Q: How does a nanobody get a grip on a mostly helical surface where greasy side chains lie among charged and polar ones? That is the problem posed by this MmcQ/YjbR family DNA-binding protein from Kineosporia.

The target sequence is: MDEVEVRAIALGLPETREQPHFAMTSFRVRGSIFATMPAERDSVHVFVPEEDVHNAVAEQPDSCEELWWGQKLDGVRVKLAGTDPSLVNWLLIAAWRQKAPKKLVADWLETNAEV

The starting nanobody is: EVQLVESGGGLVQPGGSLRLSCAASGRPFSFIATAWYRQAPGKGRELVAGISILDTTRYADSVKGRFTISRDNAKNTLYLQMNSLRPEDTAVYYCAAKSFVVDVRRGGFPGSDIYWGQGTLVTVSS

In silico complex, binder last:
């Protein structure tokens, strides 16, 4: 996958905007960052809880690695080349949902909140 | 890809208790809707209990007050505590999960996928 596909997924999420963030670009919901892409646009940094990081690395170890800030695990770095877009789709929803209000998530899902 | 594995089924006497577990692994990590369904011999699959994506619970009338659904998001595990078991509770119990995707072809409207475990047998008999 490439940066165009990342943008299509991320900007498809309700109230998501792309804004500059230092030398990177960021995806934000209500001002809160949930993902970034470095200037090279060859990877995406997705800020998800630890369990999602471990699951992503286990599923795609050649494309996914832990993203650390000091001793804090911030999320997962995903190489875009050769990566299944469905993995990035799931990660972006997980990151967005962590930042988005519960009502915004519920409104997006409407009648599909139950199984 | 999500994989669901149930455990904890077995043979129990009426009035007894069992606790079912469903371990989830793979892609949907901590945000999915989950439920327990059951299928008795010769019958259709029916809802037992569910937890929505908004953390609301629901129960079939036949199990209210006897069964308790719970979830441990850190362990990606869904539980069903079954108390005061009756012969009519005999069934294969299935864990179900629902996940969501951004459907970029439909302007970002959500798509969904449903995953099922292979089931665990609960037999309530004297």
């Amino acid at each position: 996958m490439d940066e165009v596909e990342v943008r299509a997924i991320a900007l498809g999420l309700p109230e998501t905007r792309e804004q500059p963030h230092f030398a990177m670009t960021s995806f934000r919901v209500r001002g809160s960052i949930f993902a970034t892409m470095p200037a090279e646009r060859d990877s995406v940094h997705v800020f998800v809880p630890e369990e999602d990081v471990h699951n992503a690395v286990a599923e795609q170890p050649d494309s996914c690695e832990e993203l650390w800030w000091g001793q804090k695990l911030d999320g997962v770095r995903v190489k875009l080349a050769g990566t299944d877009p469905s993995l990035v789709n799931w990660l972006l929803i997980a990151a967005w949902r962590q930042k988005a209000p519960k009502k915004l998530v519920a409104d997006w899902l409407e009648t599909n909140a139950e199984v | 890809e999500v994989q669901l594995v149930e455990s904890g089924g077995g043979l129990v006497q009426p009035g007894g208790s069992l606790r079912l577990s469903c371990a989830a692994s793979g892609r949907p990590f901590s945000f999915i809707a989950t439920a327990w369904y059951r299928q008795a011999p010769g019958k259709g699959r029916e809802l037992v209990a569910g937890i929505s994506i908004l953390d609301t619970t629901r129960y079939a009338d036949s199990v209210k007050g006897r069964f308790t659904i719970s979830r441990d998001n850190a362990k990606n595990t869904l539980y069903l505590q079954m108390n005061s078991l009756r012969p009519e509770d005999t069934a294969v119990y299935y864990c179900a999960a629902k996940s969501f995707v951004v459907d970029v072809r439909r302007g970002g409207f959500p798509g969904s996928d449903i995953y099922w475990g292979q089931g665990t047998l609960v037999t309530v008999s004297s």

A: It has to cover the nonpolar parts while finding partners for any polar groups it takes out of water. All the structures and binding changes here are computed predictions, and none is measured. Residues are numbered sequentially along each chain, without an antibody numbering scheme.

Q: The first step is R58I in the binder's CDR2, trading a long, charged side chain for a branched hydrocarbon. Give me a call on it: keep, cut, or indifferent?

A: The starting nanobody has no reliable placement on the target, so R58's partners are unknown. Cut; predicted binding worsens. The variant cannot be placed reliably either, which leaves the loss unexplained.

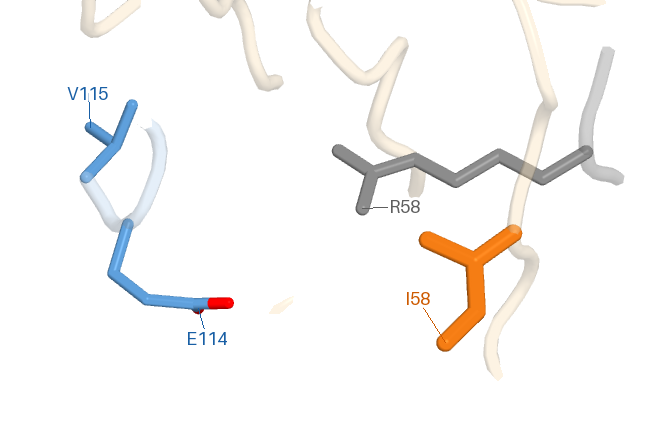
The binder's R58I edit, with the old side chain in gray, the new one in orange, and target residues E114 and V115 in blue. Each close-up shows one of several predicted models, with close polar atoms joined by dashes; the text follows the consensus of the predictions, so the two can differ.

Q: V104F puts an aromatic ring in CDR3, replacing a valine whose contacts are unknown. Can this variant out-bind the starting design?

A: No, it is predicted to fall short. Phenylalanine needs more room than valine, but with the pose still uncertain, crowding is only a guess.

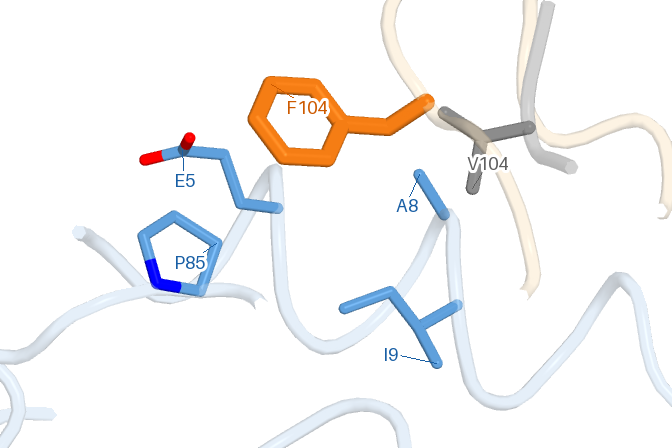
The binder's V104F edit, with target residues E5, A8, I9 and P85.

Q: K98I removes a positive charge near the base of CDR3, again with no known partner. Is complex formation favoured or disfavoured?

A: Disfavoured, in the prediction. No trustworthy pose emerges to show why, and the starting design remains the current lead.

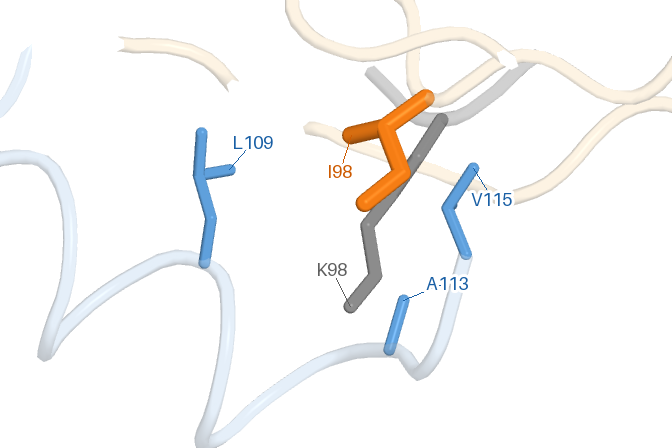
K98I, with the old binder laid onto the new pose beside target residues L109, A113 and V115.

Q: In CDR1, R27Y swaps an arginine with no assigned contacts for tyrosine. Keep, cut, or indifferent?

A: Indifferent; predicted binding is about flat. The tyrosine's contacts are just as uncertain, so nothing argues for the ring over the charge, and R27 stays.

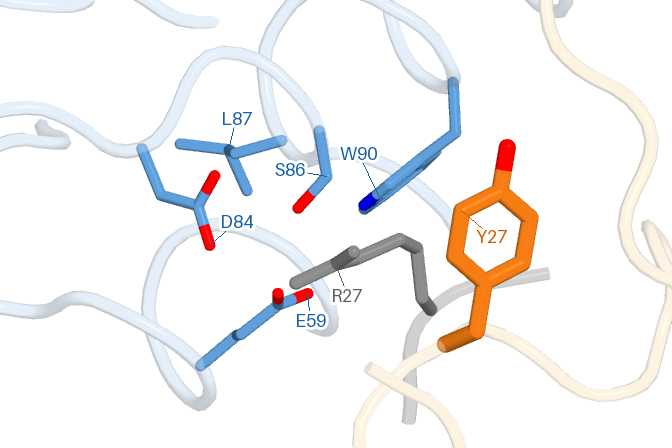
The binder's R27Y edit, with target residues E59, D84, S86, L87 and W90.

Q: L54D turns a CDR2 leucine, its partners also undetermined, into a short acid. Can that out-bind the current lead?

A: No, its computed binding is weaker. Aspartate is much harder to take out of water than leucine, which could matter, but there is no dependable pose to check that against.

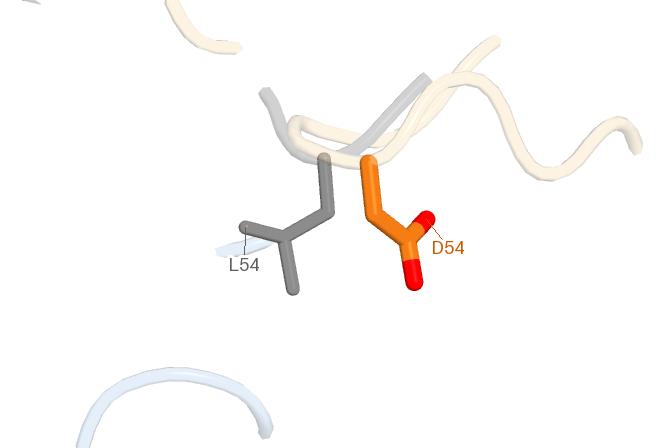
L54D, with the old binder laid onto the new pose and no target residue close enough to be drawn.

Q: F100W enlarges a CDR3 ring whose place on the target is not established. Does that favour or disfavour the complex?

A: The prediction disfavours it. The binder's position remains unresolved, so contacts cannot say why the larger ring does worse.

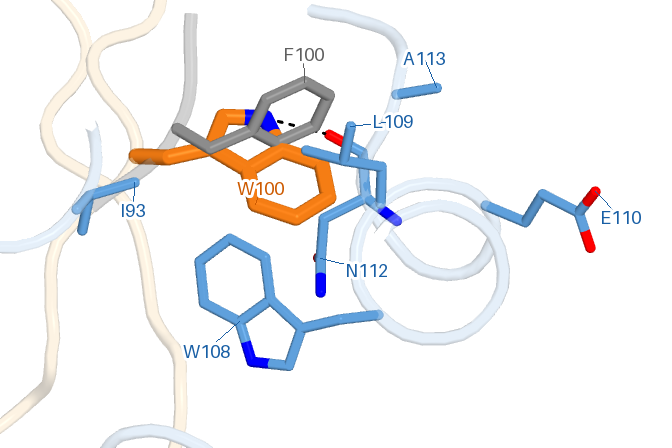
The binder's F100W edit, with target residues including W108, L109 and N112.

Q: F31L changes a CDR1 phenylalanine, likewise without known contacts, to leucine. What is your call?

A: Keep; predicted binding improves greatly, and this becomes the current lead. The nanobody now takes a well-defined pose, with L31 resting against W90 and A94 on a target helix. Leucine is still hydrophobic but smaller, so it probably fits where a rigid ring sits awkwardly.

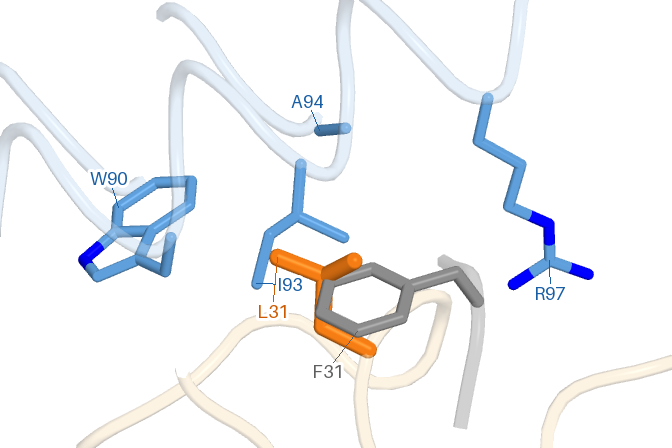
The binder's F31L edit, with target residues W90, I93, A94 and R97.

Q: L31Y replaces that leucine, on the target's W90 and A94, with tyrosine. Can it out-bind the current lead?

A: No, it falls short in the prediction. Y31 touches the target's A94 and R97 but loses W90, and a new contact between binder K98 and target N112 does not compensate. With both phenylalanine and tyrosine trailing leucine, this spot seems to prefer a compact aliphatic group.

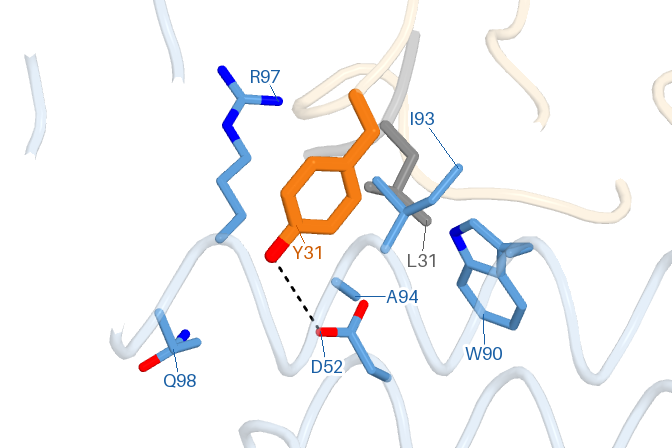
The binder's L31Y edit, with target residues including W90, A94 and R97.

Q: In the current lead, F100 lies against the target's L109 and N112. Is complex formation favoured or disfavoured by F100N?

A: Strongly disfavoured, by the prediction, and the pose becomes uncertain. A small polar amide is probably a poor substitute for a hydrophobic cover over L109.

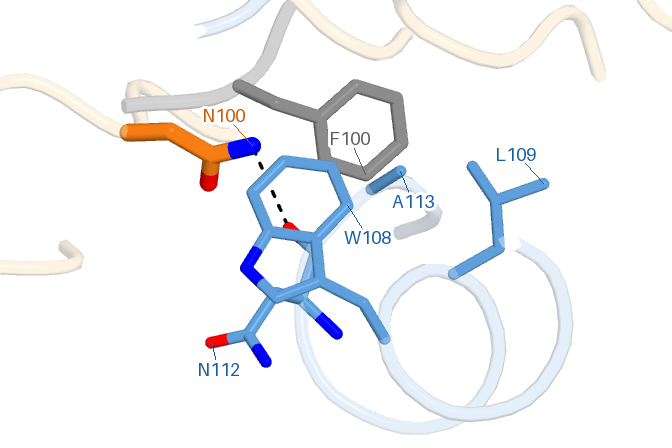
The binder's F100N edit, with target residues W108, L109, N112 and A113.

Q: G107H adds a side chain to a CDR3 glycine that only grazes the target's G12. Keep, cut, or indifferent?

A: Indifferent; computed binding hardly moves, so G107 stays. The histidine does hydrogen-bond to the backbone of target L11. That bond may simply replace one with water, for little net gain.

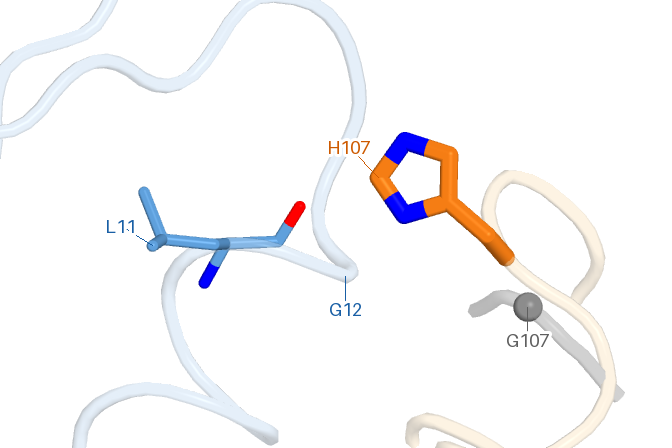
The binder's G107H edit, with target residues L11 and G12.

Q: The binder's R58 now lies along target E114, forms a salt bridge with it, and hydrogen-bonds to the backbone of target V115. Can R58F out-bind the current lead?

A: No, it is predicted to fall far short, with no settled pose. Phenylalanine offers neither charge nor hydrogen-bond donors to the target's acidic tail. Isoleucine lacks them too, which may account for the earlier result here.

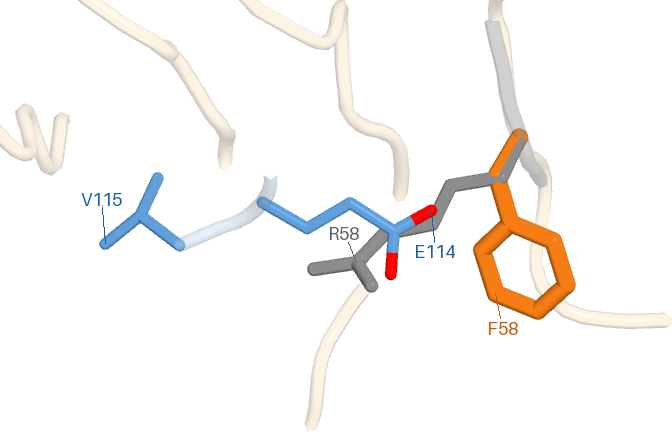
R58F, with the variant laid onto the earlier design's pose beside target residues E114 and V115.

Q: S52 in CDR2 sits against the target's A113 and E114. Is the complex favoured or disfavoured by S52G?

A: Heavily disfavoured, as modelled. Glycine only brushes those two residues. Removing the side chain probably leaves a gap, and it may also loosen the loop.

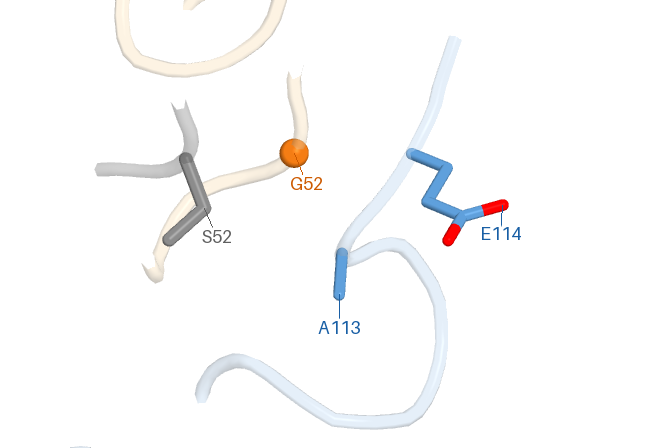
The binder's S52G edit, with target residues A113 and E114.

Q: P28 in CDR1 leans on the target's W90. Give me a call on P28Y.

A: Cut; predicted binding worsens sharply, and the binder can no longer be placed with confidence. Proline restrains the backbone and offers a small ring to the tryptophan, and a bulky tyrosine may do neither job.

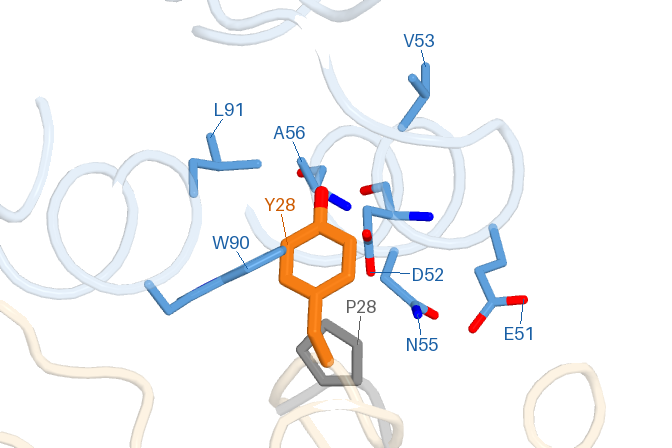
P28Y, with the variant laid onto the earlier design's pose near target residues including D52, N55 and W90.

Q: I53 in CDR2 contacts the target's L109 and A113, while its backbone hydrogen-bonds to target R97 and to the backbone of A113. Can I53E beat the current lead?

A: No, its predicted binding is far weaker, and its pose is unreliable. An acid might look attractive with R97 nearby, but that bond uses the binder's backbone. The side chain has nonpolar neighbours, where burying a charge is probably costly.

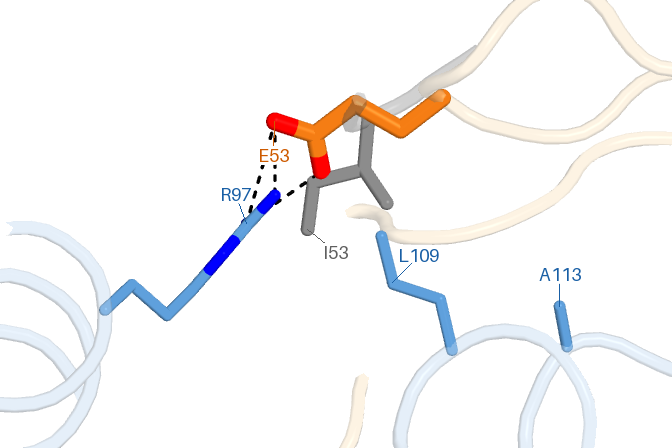
The binder's I53E edit, with target residues R97, L109 and A113.

Q: The binder's K98 hydrogen-bonds to the target backbone at N112 and E114 and touches V115. Does K98Y favour or disfavour complex formation?

A: It is predicted to disfavour it greatly, leaving no clear pose. Lysine's flexible chain and charged tip suit backbone carbonyls. Tyrosine probably cannot reproduce that arrangement, any more than isoleucine can.

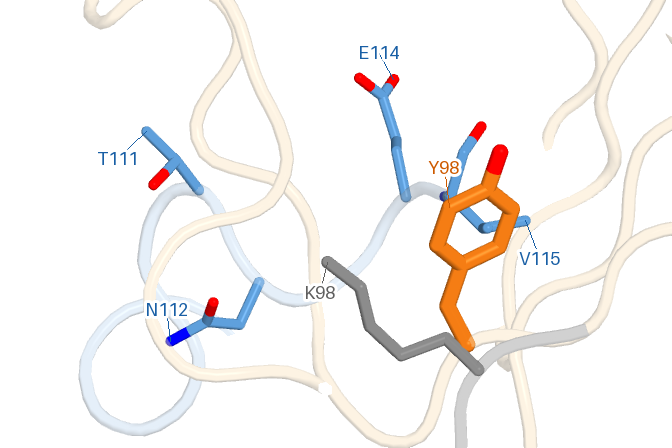
K98Y, with the variant laid onto the earlier design's pose beside target residues T111, N112, E114 and V115.

Q: F100I puts a branched aliphatic side chain where the binder's ring meets target L109 and N112. Keep, cut, or indifferent?

A: Keep; predicted binding improves, and the current lead now carries F31L and F100I. I100 holds both contacts and adds target W108, although binder K98 loses its hydrogen bond to the N112 backbone. Given the results for tryptophan and asparagine, the position seems to want a hydrophobic group of moderate size.

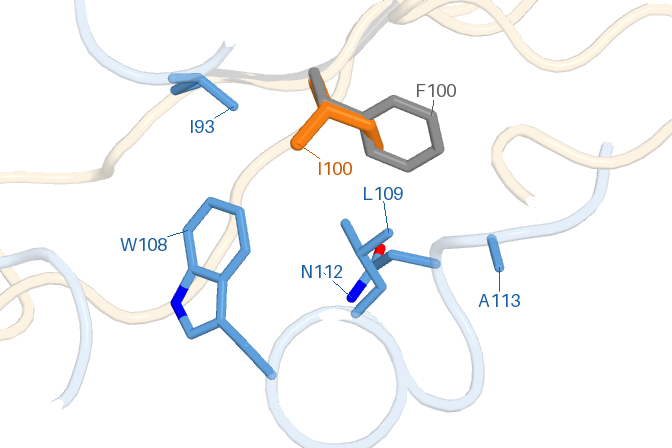
The binder's F100I edit, with target residues I93, W108, L109, N112 and A113.

Q: Next door in CDR3, V101 makes only glancing contact with the target's N89, I93 and W108. Can V101Y out-bind the current lead?

A: Yes, it is predicted to, and the edit is kept. Y101 merely skims the same residues, so its own contacts do not explain the gain. Binder V102 newly presses against target N89, which suggests an indirect effect on how the loop sits.

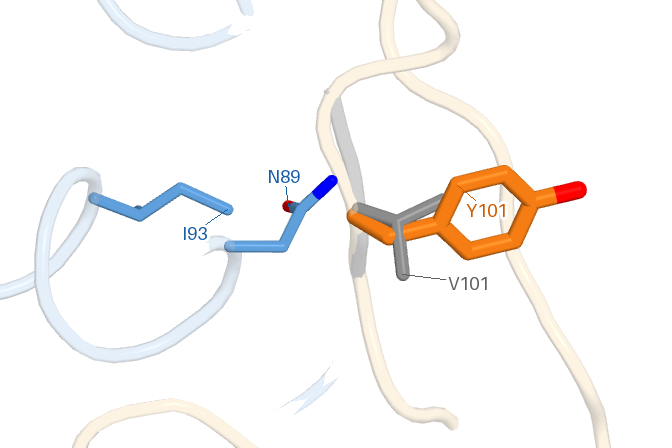
The binder's V101Y edit, with target residues N89 and I93.

Q: Which design comes out best overall?

A: The one carrying F31L, F100I and V101Y. Its predicted binding is far better than the start's, and its interface is modelled with confidence.

Its sequence is: EVQLVESGGGLVQPGGSLRLSCAASGRPFSLIATAWYRQAPGKGRELVAGISILDTTRYADSVKGRFTISRDNAKNTLYLQMNSLRPEDTAVYYCAAKSIYVDVRRGGFPGSDIYWGQGTLVTVSS

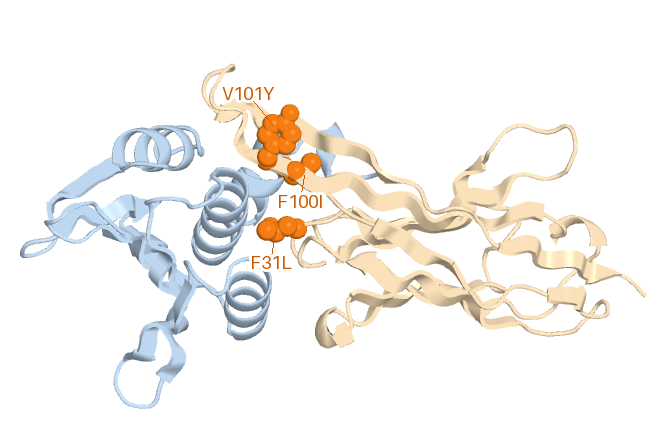
The whole final complex, with the target in pale blue, the binder in pale orange, and side chains that differ from the start as orange spheres.

Q: So what does this target want from a binder?

A: On the helices, the predictions favour compact hydrophobic side chains. In the binder, that means P28 and L31 against the target's W90, I53 and L54 against its L109 and A113, and I100 against its W108, L109 and N112. CDR3 extends the patch, with V104 on the target's A8 and I9, and V102, never itself varied, among its I9, L13, I93 and W108. Tyrosine is preferred to valine at binder position 101, though it makes little direct contact.

At the target's tail, the predictions favour polar partners: binder R58 for the salt bridge to E114, K98 for hydrogen bonding to the backbone, and serine over glycine at position 52. The binder's framework Y37 also hydrogen-bonds to the backbone of target V115.

They argue against aromatic rings at binder positions 28, 31, 100 and 104, acids at 53 and 54, a small polar group at 100, and swapping the positive charge at 58 or 98 for a hydrophobic or aromatic group. The cases for 54 and 104 are the least secure, because those comparisons lack a reliable pose on either side.